Editing a minibinder against 4-oxalocrotonate tautomerase

The target was 4-oxalocrotonate tautomerase from Sphaerotilaceae.

Target sequence: MPILTVLIGALPSPALARDIAEDLLQATEGVLDKRRDLTSIALQFVPPAQWTVGGASLTTLARPTAFVEIRITDETNTKAQKARYIAAVHELLRARLGDLHPVSYVQIHDVRGAAWGWGGRTQDARAHRSDA

Starting binder: GRRVELTIVVFVPGRPLRFRDRRLTARRVDDDYLYTFRYRVDVSEARPVIRRVRRFFRRRARRRRARFRMFVFARRLR

The two are predicted to dock like this:
């Protein structure tokens, strides 16, 4: 059910992309209790020279950064789960990318169930019987 | 090749667990305390290490009737 969009400030590596996606699946399932088979992940590498942190490029900083966005249905995860997720995702990115810049963002979007969905149906429609 | 780097993250709710090893890093994350461990081991030793960390926290959490959550990430090394 969640959709993730991921930007990695590092040189492209299909193996790295695959490994990060699997780690994100583990975190999304394990920490947020979201189904793996409904978790969609789009991951892109951004050239280090085109990404700046604090006014300096990643080429100059000589370290990677990342931006992970995840959209979930509102009221389906607690504050504590979200805090653990942000921390766990930061740690897995550090493990995969090495010297990860501490200014790497993880953002969780709580989306109202009527405002998004999959398979052409809203999340509200999937959560409720449609006989009302 | 045959070496891996394990990153183990452990969340313990409430207050930090008491340890004799003062080098363990504990950081507040909302209502939890986060512990991070990194090990560089031969792949054959990865599962024993994971079990040892899990047992360590299980024993201490049980004394406080607390629960913990543990997540493991592995990166292949040369």
């Amino acid at each position: 059910m969640p959709i993730l969009t991921v930007l990695i400030g590092a040189l492209p590596s299909p193996a790295l992309a695959r490994d990060i996606a699997e780690d994100l699946l583990q975190a999304t399932e394990g920490v947020l209790d979201k189904r793996r088979d409904l978790t969609s992940i789009a991951l892109q590498f951004v050239p280090p020279a085109q990404w700046t942190v604090g006014g300096a490029s990643l080429t100059t900083l000589a370290r990677p950064t990342a931006f992970v966005e995840i959209r979930i249905t509102d009221e389906t995860n607690t504050k504590a789960q979200k805090a653990r997720y942000i921390a766990a995702v930061h740690e897995l990115l550090r493990a995969r990318l090495g010297d990860l810049h501490p200014v790497s963002y993880v953002q969780i979007h709580d989306v109202r169930g009527a405002a998004w969905g999959w398979g052409g149906r809203t999340q509200d429609a999937r959560a409720h019987r449609s006989d009302a | 090749g045959r070496r891996v780097e394990l990153t183990i993250v452990v969340f313990v709710p409430g207050r930090p667990l008491r340890f004799r090893d003062r080098r363990l890093t504990a950081r507040r994350v909302d209502d939890d305390y986060l512990y991070t461990f990194r090990y560089r081991v031969d792949v054959s030793e990865a599962r024993p290490v994971i079990r040892r960390v899990r047992r360590f926290f299980r024993r201490r959490a049980r004394r406080r009737r607390a629960r913990f959550r543990m997540f493991v990430f592995a990166r292949r090394l040369r």

Every structure and effect on binding described here was computed, so each is a plausible estimate and none is a measurement.

The first candidate made the binder edits T36V, D42P and F71L. Thr36 lay against target Glu91, Phe71 met target Gly30 and Val31, and Asp42 had no lasting contact. Predicted binding improved, and this became the incumbent, the design on which further edits were made. Val36 kept target Glu91 and Leu71 kept target Val31, while binder Thr7 and Phe11 gained target Ala95 and Ala88, respectively. The binder's strands may have settled closer to the target's helices, though no single edit could be credited.

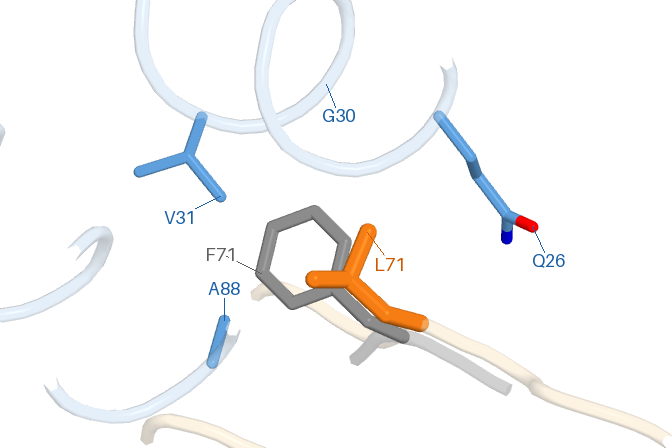
F71L near Gln26, Gly30, Val31 and Ala88, with the old side chain gray, the new one orange and these target residues blue. The close-ups each come from a single predicted structure, whose polar contacts are dashed; the description keeps to bonds found in a majority of the models.

L34V and A74S came next. Leu34 grazed target Ala87, and the backbone of Ala74 hydrogen-bonded to target Arg96. The result was a large predicted loss. The binder could not be placed reliably, so no contacts explained why such modest edits cost so much.

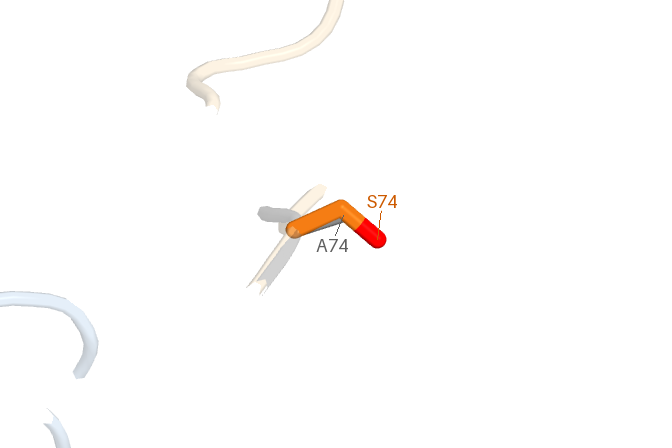
A74S laid onto the incumbent's pose, with no target residue close enough to draw.

F11Y, R38K and F73H were tried together. Phe11 covered target Arg84, Ala87 and Ala88; Arg38 formed a salt bridge with target Glu91 near Arg94; and Phe73 rested on target Asp23, Gln26 and Leu92. The predicted effect was strongly negative. No trustworthy arrangement emerged, perhaps because both rings became more polar, and polar groups are costly to bury without partners.

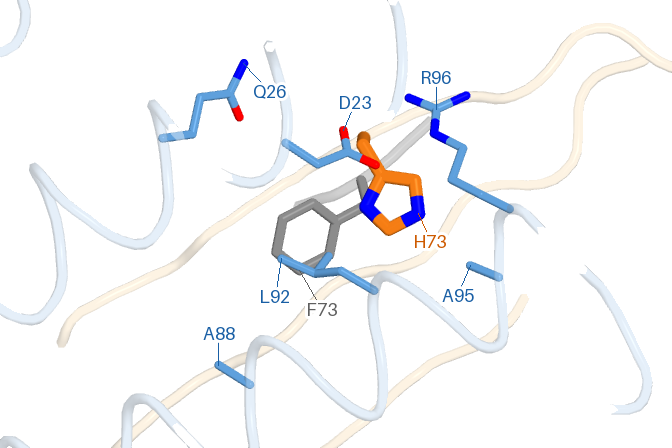
F73H among target Asp23, Gln26, Leu92 and Arg96.

Another candidate combined F11D, R27W and V29L. Phe11 occupied the patch around target Ala87, Arg27 brushed that alanine, and Val29 sat on target Ala83 and Ala87. Predicted binding fell sharply, and the binder's position became uncertain. A charge facing alanine methyl groups was a likely problem, although the two bulkier replacements could have contributed.

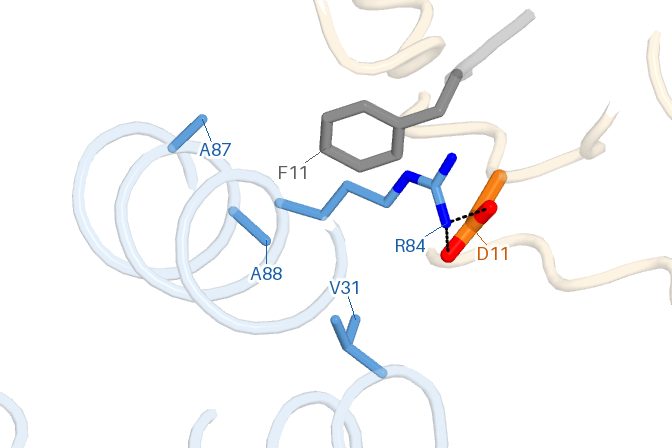
F11D beside target Val31, Arg84, Ala87 and Ala88.

R27G and L34I changed two residues that only skimmed target Ala87. They were predicted to impair binding. Ile34 kept its light touch, Gly27 had no consistent contact, and binder Asp30 stopped packing against target Lys79. Glycine, a poor strand former, may have loosened this part of the sheet.

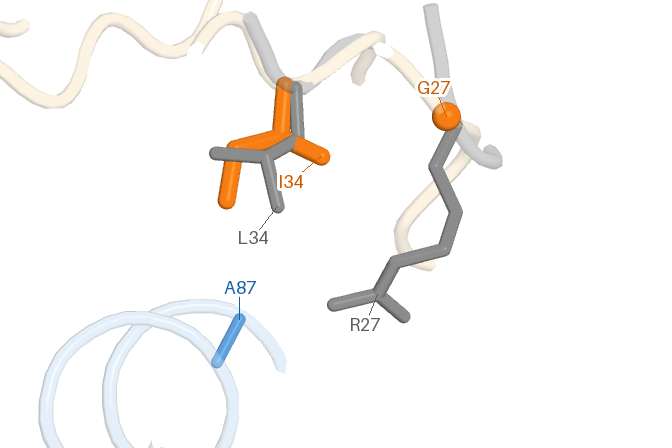
L34I and R27G with target Ala87.

V9N, F11S and V29Y altered Val9, which lay against target Glu91, and Phe11 and Val29, which shared target Ala87. The edits were predicted to destabilize the complex severely. No convincing pose remained; plausibly, two polar replacements eroded the hydrophobic face while tyrosine crowded a valine's space.

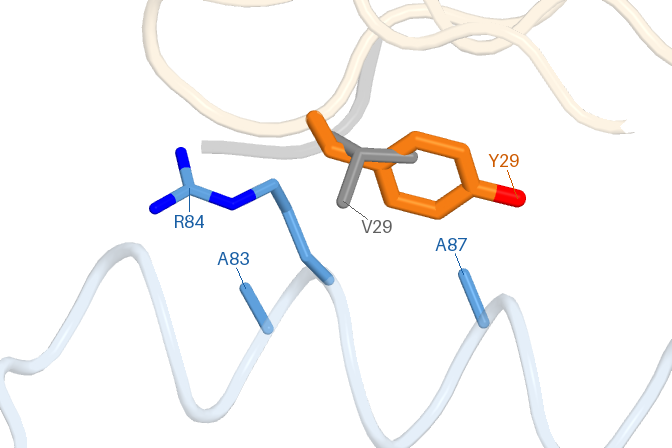
V29Y laid onto the incumbent's pose, near target Ala83, Arg84 and Ala87.

L34Y and V36A followed, with Leu34 at the edge of target Ala87 and Val36 against target Glu91. Predicted binding was greatly reduced. The pose was too uncertain to interpret, but enlarging one side chain while shrinking its neighbor may have made the binding face uneven.

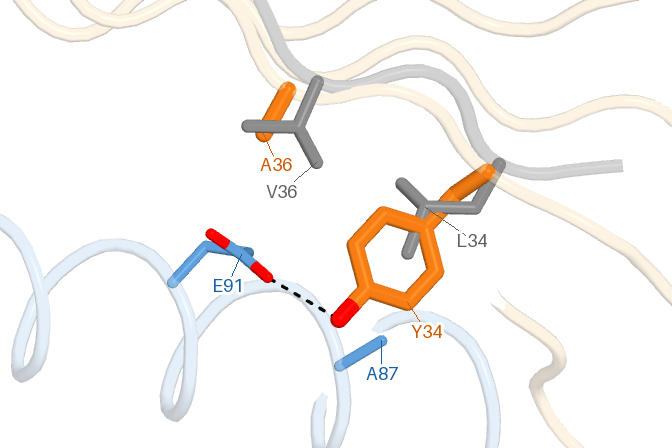
L34Y and V36A with target Ala87 and Glu91.

R69T and A74V both fell on the binder's fourth strand. Arg69 hydrogen-bonded to the backbone of target Gly30 but sat near the positive target Arg84, while Ala74 made its backbone bond to target Arg96. The predicted effect was positive, and both edits joined the incumbent. Thr69 only grazed target Gly30 and Arg84, and Val74 kept the backbone bond. Relief of charge repulsion could have helped, as could the preference of threonine and valine for strands.

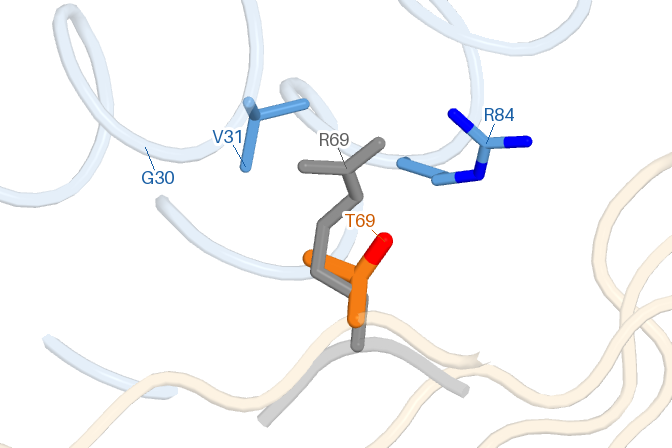
R69T near target Gly30, Val31 and Arg84.

The next candidate carried F11W and D32S. Phe11 spanned target Arg84, Ala87 and Ala88, and Asp32 formed a salt bridge with that arginine. A large predicted loss followed. Trp11 touched only the arginine, which also hydrogen-bonded to Ser32 and paired with binder Asp31, while binder Asp30 left target Ala83. The larger ring probably could not settle onto the two alanines.

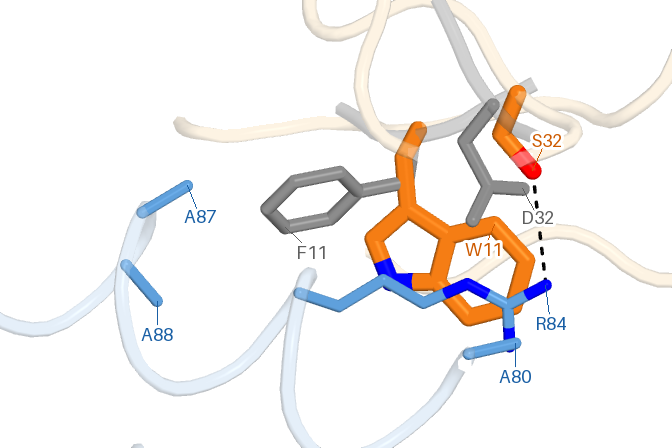
F11W and D32S beside target Ala80, Arg84, Ala87 and Ala88.

T7W and V29Q replaced Thr7, which touched target Ala95, and Val29, which bridged target Ala83 and Ala87. Predicted binding was reduced. Trp7 added a hydrogen bond to target Glu91 and packing against target Arg94, but Gln29 lost target Ala83. A flexible, polar glutamine may have suited the alanine surface poorly; extra contacts elsewhere did not guarantee a gain.

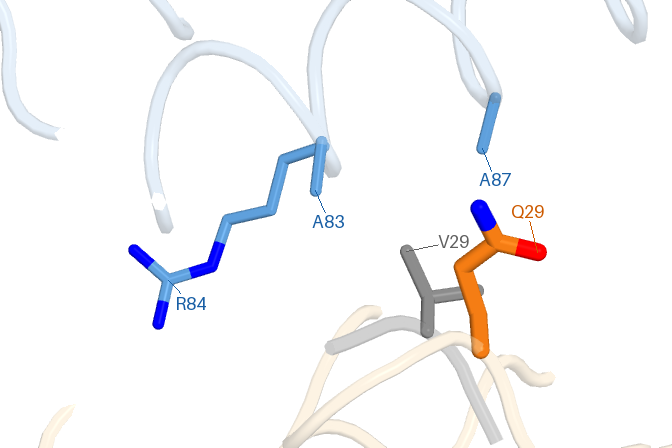
V29Q facing target Ala83, Arg84 and Ala87.

R38L was then paired with L71F, a return to the starting residue. By now Arg38 merely brushed target Ala95, and Leu71 lay on target Ala27 and Val31. The pair was predicted to impair binding greatly. Leu38 made no lasting contact, Phe71 met target Gly30 and Val31, and binder Val72 lost its backbone hydrogen bond to target Gln26. The ring may have pushed the fourth strand out of position, though R38L could have shared the blame.

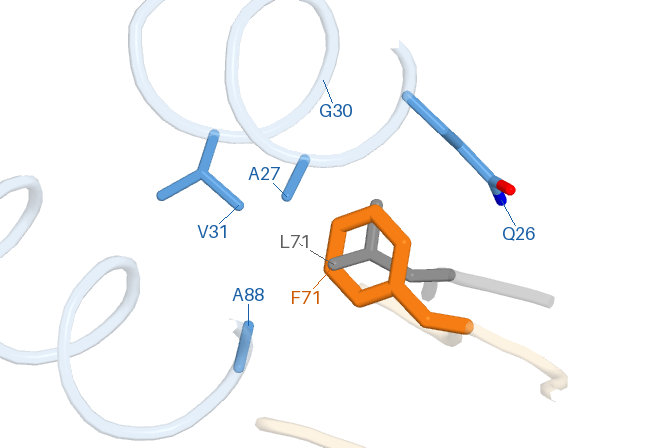
L71F near target Gln26, Ala27, Gly30 and Val31.

R23N and D30G were loop edits. Arg23 had no regular partner, whereas Asp30 formed a salt bridge with target Lys79 and touched target Ala83. Predicted binding was essentially unchanged, and the incumbent stayed. Neither new residue engaged the target, suggesting that this salt bridge was dispensable.

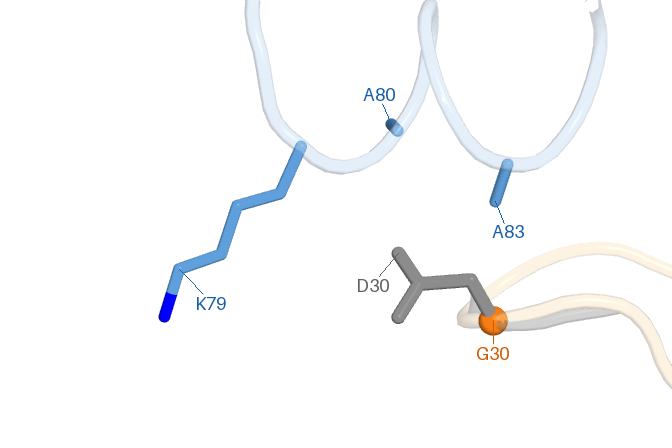
D30G beside target Lys79, Ala80 and Ala83.

D30G appeared again with F73H, changing the partner of target Lys79 and the ring on target Asp23, Gln26 and Leu92. The predicted effect was strongly negative, with no dependable pose. Since D30G had just been tolerated, histidine was the likely cause, presumably being too polar for the target's leucine.

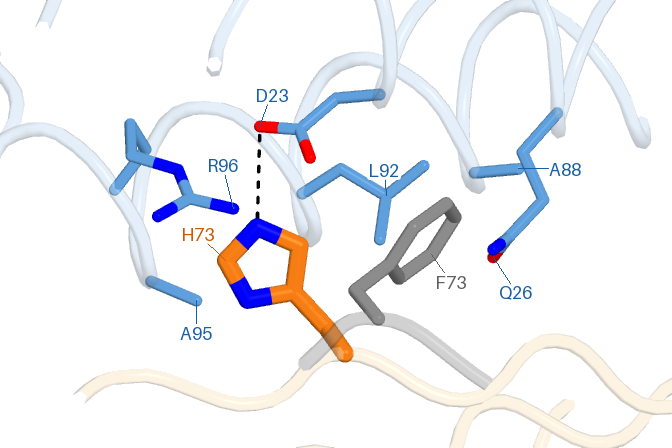
F73H surrounded by target Asp23, Gln26, Leu92 and Ala95.

V29Q and F73H altered the valine on target Ala83 and Ala87 and the ring on target Leu92. They were predicted to destabilize the complex greatly, and the binder's placement was unresolved. Every candidate containing His73 had now fared this way, reinforcing the inference that the site favored a nonpolar side chain.

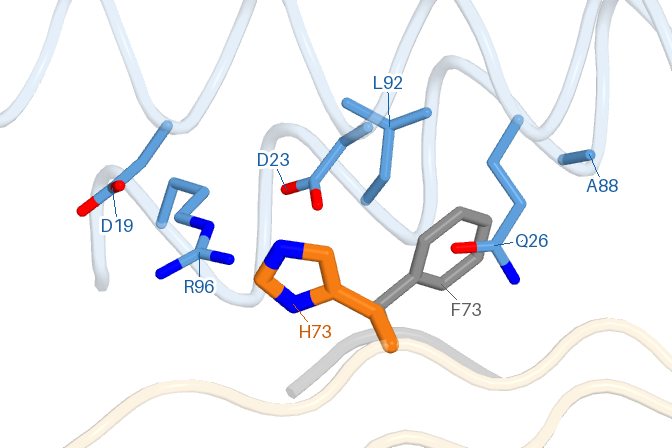
F73H laid onto the incumbent's pose, near target Asp23, Gln26, Leu92 and Arg96.

V9R, F11R and V72I came together. Val9 touched target Glu91, Phe11 covered target Arg84, Ala87 and Ala88, and the Val72 backbone bonded to target Gln26. Predicted binding dropped steeply, leaving no credible pose. Although Arg9 might have paired with the glutamate, Arg11 would probably have brought positive charge against the target's arginine and nonpolar alanines.

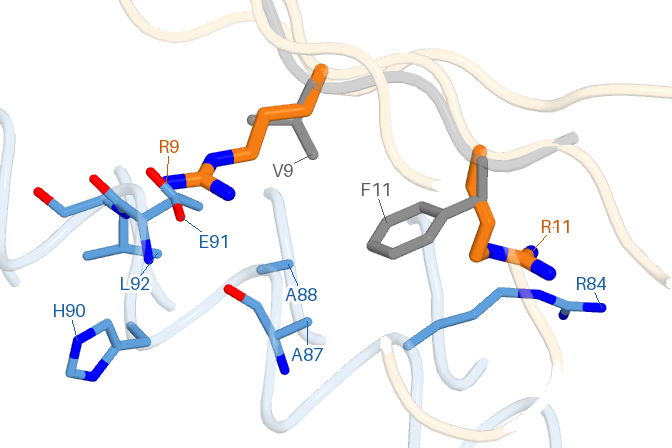
F11R and V9R laid onto the incumbent's pose, near target Arg84, Ala87, Ala88 and Glu91.

D30A and D32S replaced the aspartates that formed salt bridges with target Lys79 and Arg84, respectively. The edits were predicted to improve binding and were carried forward. Ala30 rested on target Ala80, and Ser32 only grazed target Arg84, which now paired with binder Asp31 and contacted binder Val29. One acidic residue apparently sufficed here. Because D32S was acceptable in this setting, F11W looked the likelier cause of their earlier joint loss.

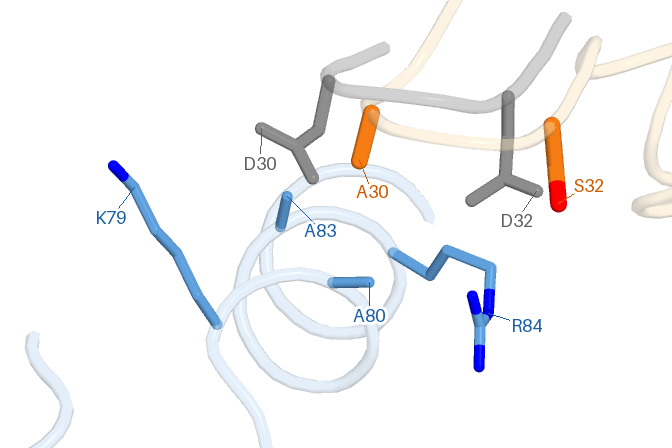
D30A and D32S with target Lys79, Ala80, Ala83 and Arg84.

D31G, F73L and R75K were applied to that incumbent. Asp31 paired with target Arg84, Phe73 lay on target Asp23 and Leu92, and Arg75 skimmed target Ala95 and Arg96. The outcome was a predicted loss. Leu73 kept both partners and Lys75 still brushed target Arg96, but Gly31 made no lasting contact and binder Val9 left target Glu91. Losing the salt bridge was a plausible cause, as was the smaller side chain at binder position 73.

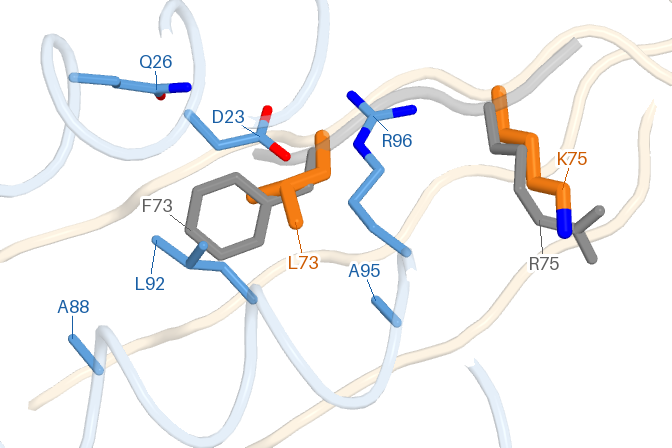
F73L and R75K near target Asp23, Leu92, Ala95 and Arg96.

F11E and L71T changed Phe11, on target Arg84, Ala87 and Ala88, and Leu71, now on target Gln26 and Ala27. Predicted binding was greatly reduced, and no clear docking arrangement survived. Any attraction between glutamate and the target's arginine seemed unable to repay the lost hydrophobic packing.

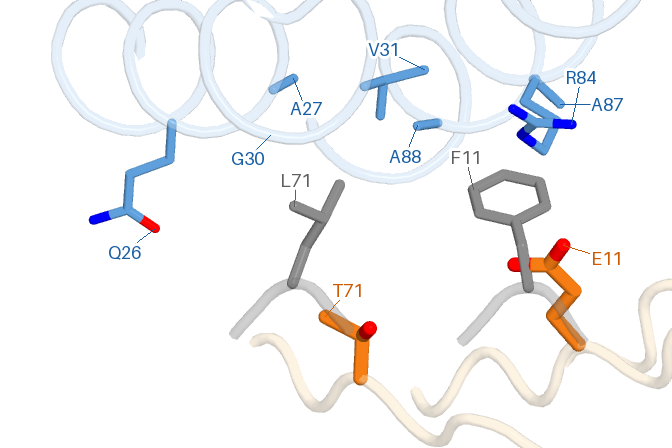
F11E and L71T among target Gln26, Ala27, Arg84, Ala87 and Ala88.

R22P and R76D replaced two arginines without persistent target contacts. The predicted effect was roughly neutral, so the incumbent was retained. Neither replacement engaged the target, which probably explained why such drastic chemistry mattered little.

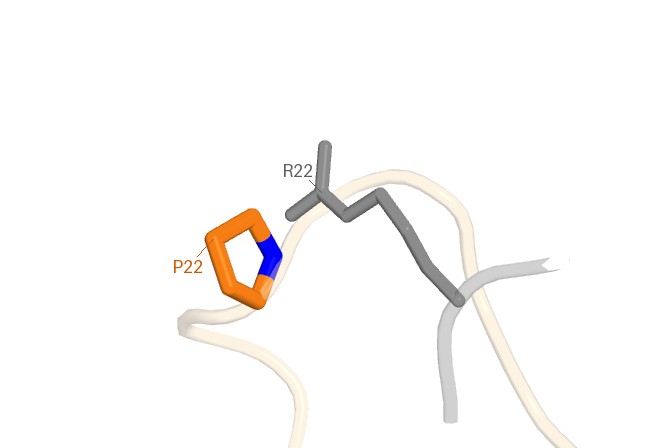
R22P with the old binder laid onto the new pose and no target residue close enough to draw.

The best design carried D30A, D32S, T36V, D42P, R69T, F71L and A74V. It showed a large predicted gain over the start, with a confidently modelled interface.

Final binder: GRRVELTIVVFVPGRPLRFRDRRLTARRVADSYLYVFRYRVPVSEARPVIRRVRRFFRRRARRRRARFTMLVFVRRLR

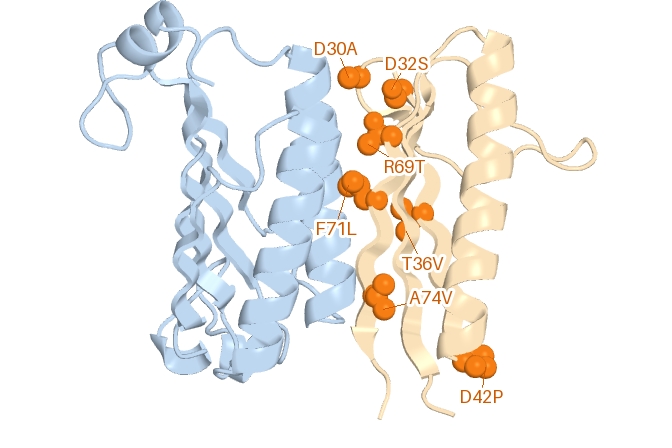
The final complex, with the target pale blue, the binder pale orange and side chains that differ from the start as orange spheres.

Overall, the predictions favored a closely fitted, mostly nonpolar sheet against the target's helices. Its apparent anchors were binder Phe11, on target Arg84, Ala87 and Ala88, and binder Phe73, on target Asp23 and Leu92. Around them, modest aliphatic side chains were preferred: binder Val29 on target Ala83 and Ala87, Val9 and Val36 against target Glu91, and Leu71 on target Gln26 and Ala27. Polar support came from the backbones of binder Val72 and Val74, bonded to target Gln26 and Arg96, and from binder Asp31, paired with target Arg84.

Because edits always came in groups, these preferences remained inferences. On the binder, the predictions favored avoiding polar, charged or larger residues at position 11, histidine at 73, glutamine or added bulk at 29, phenylalanine at 71, and positive charge facing the target's Arg84.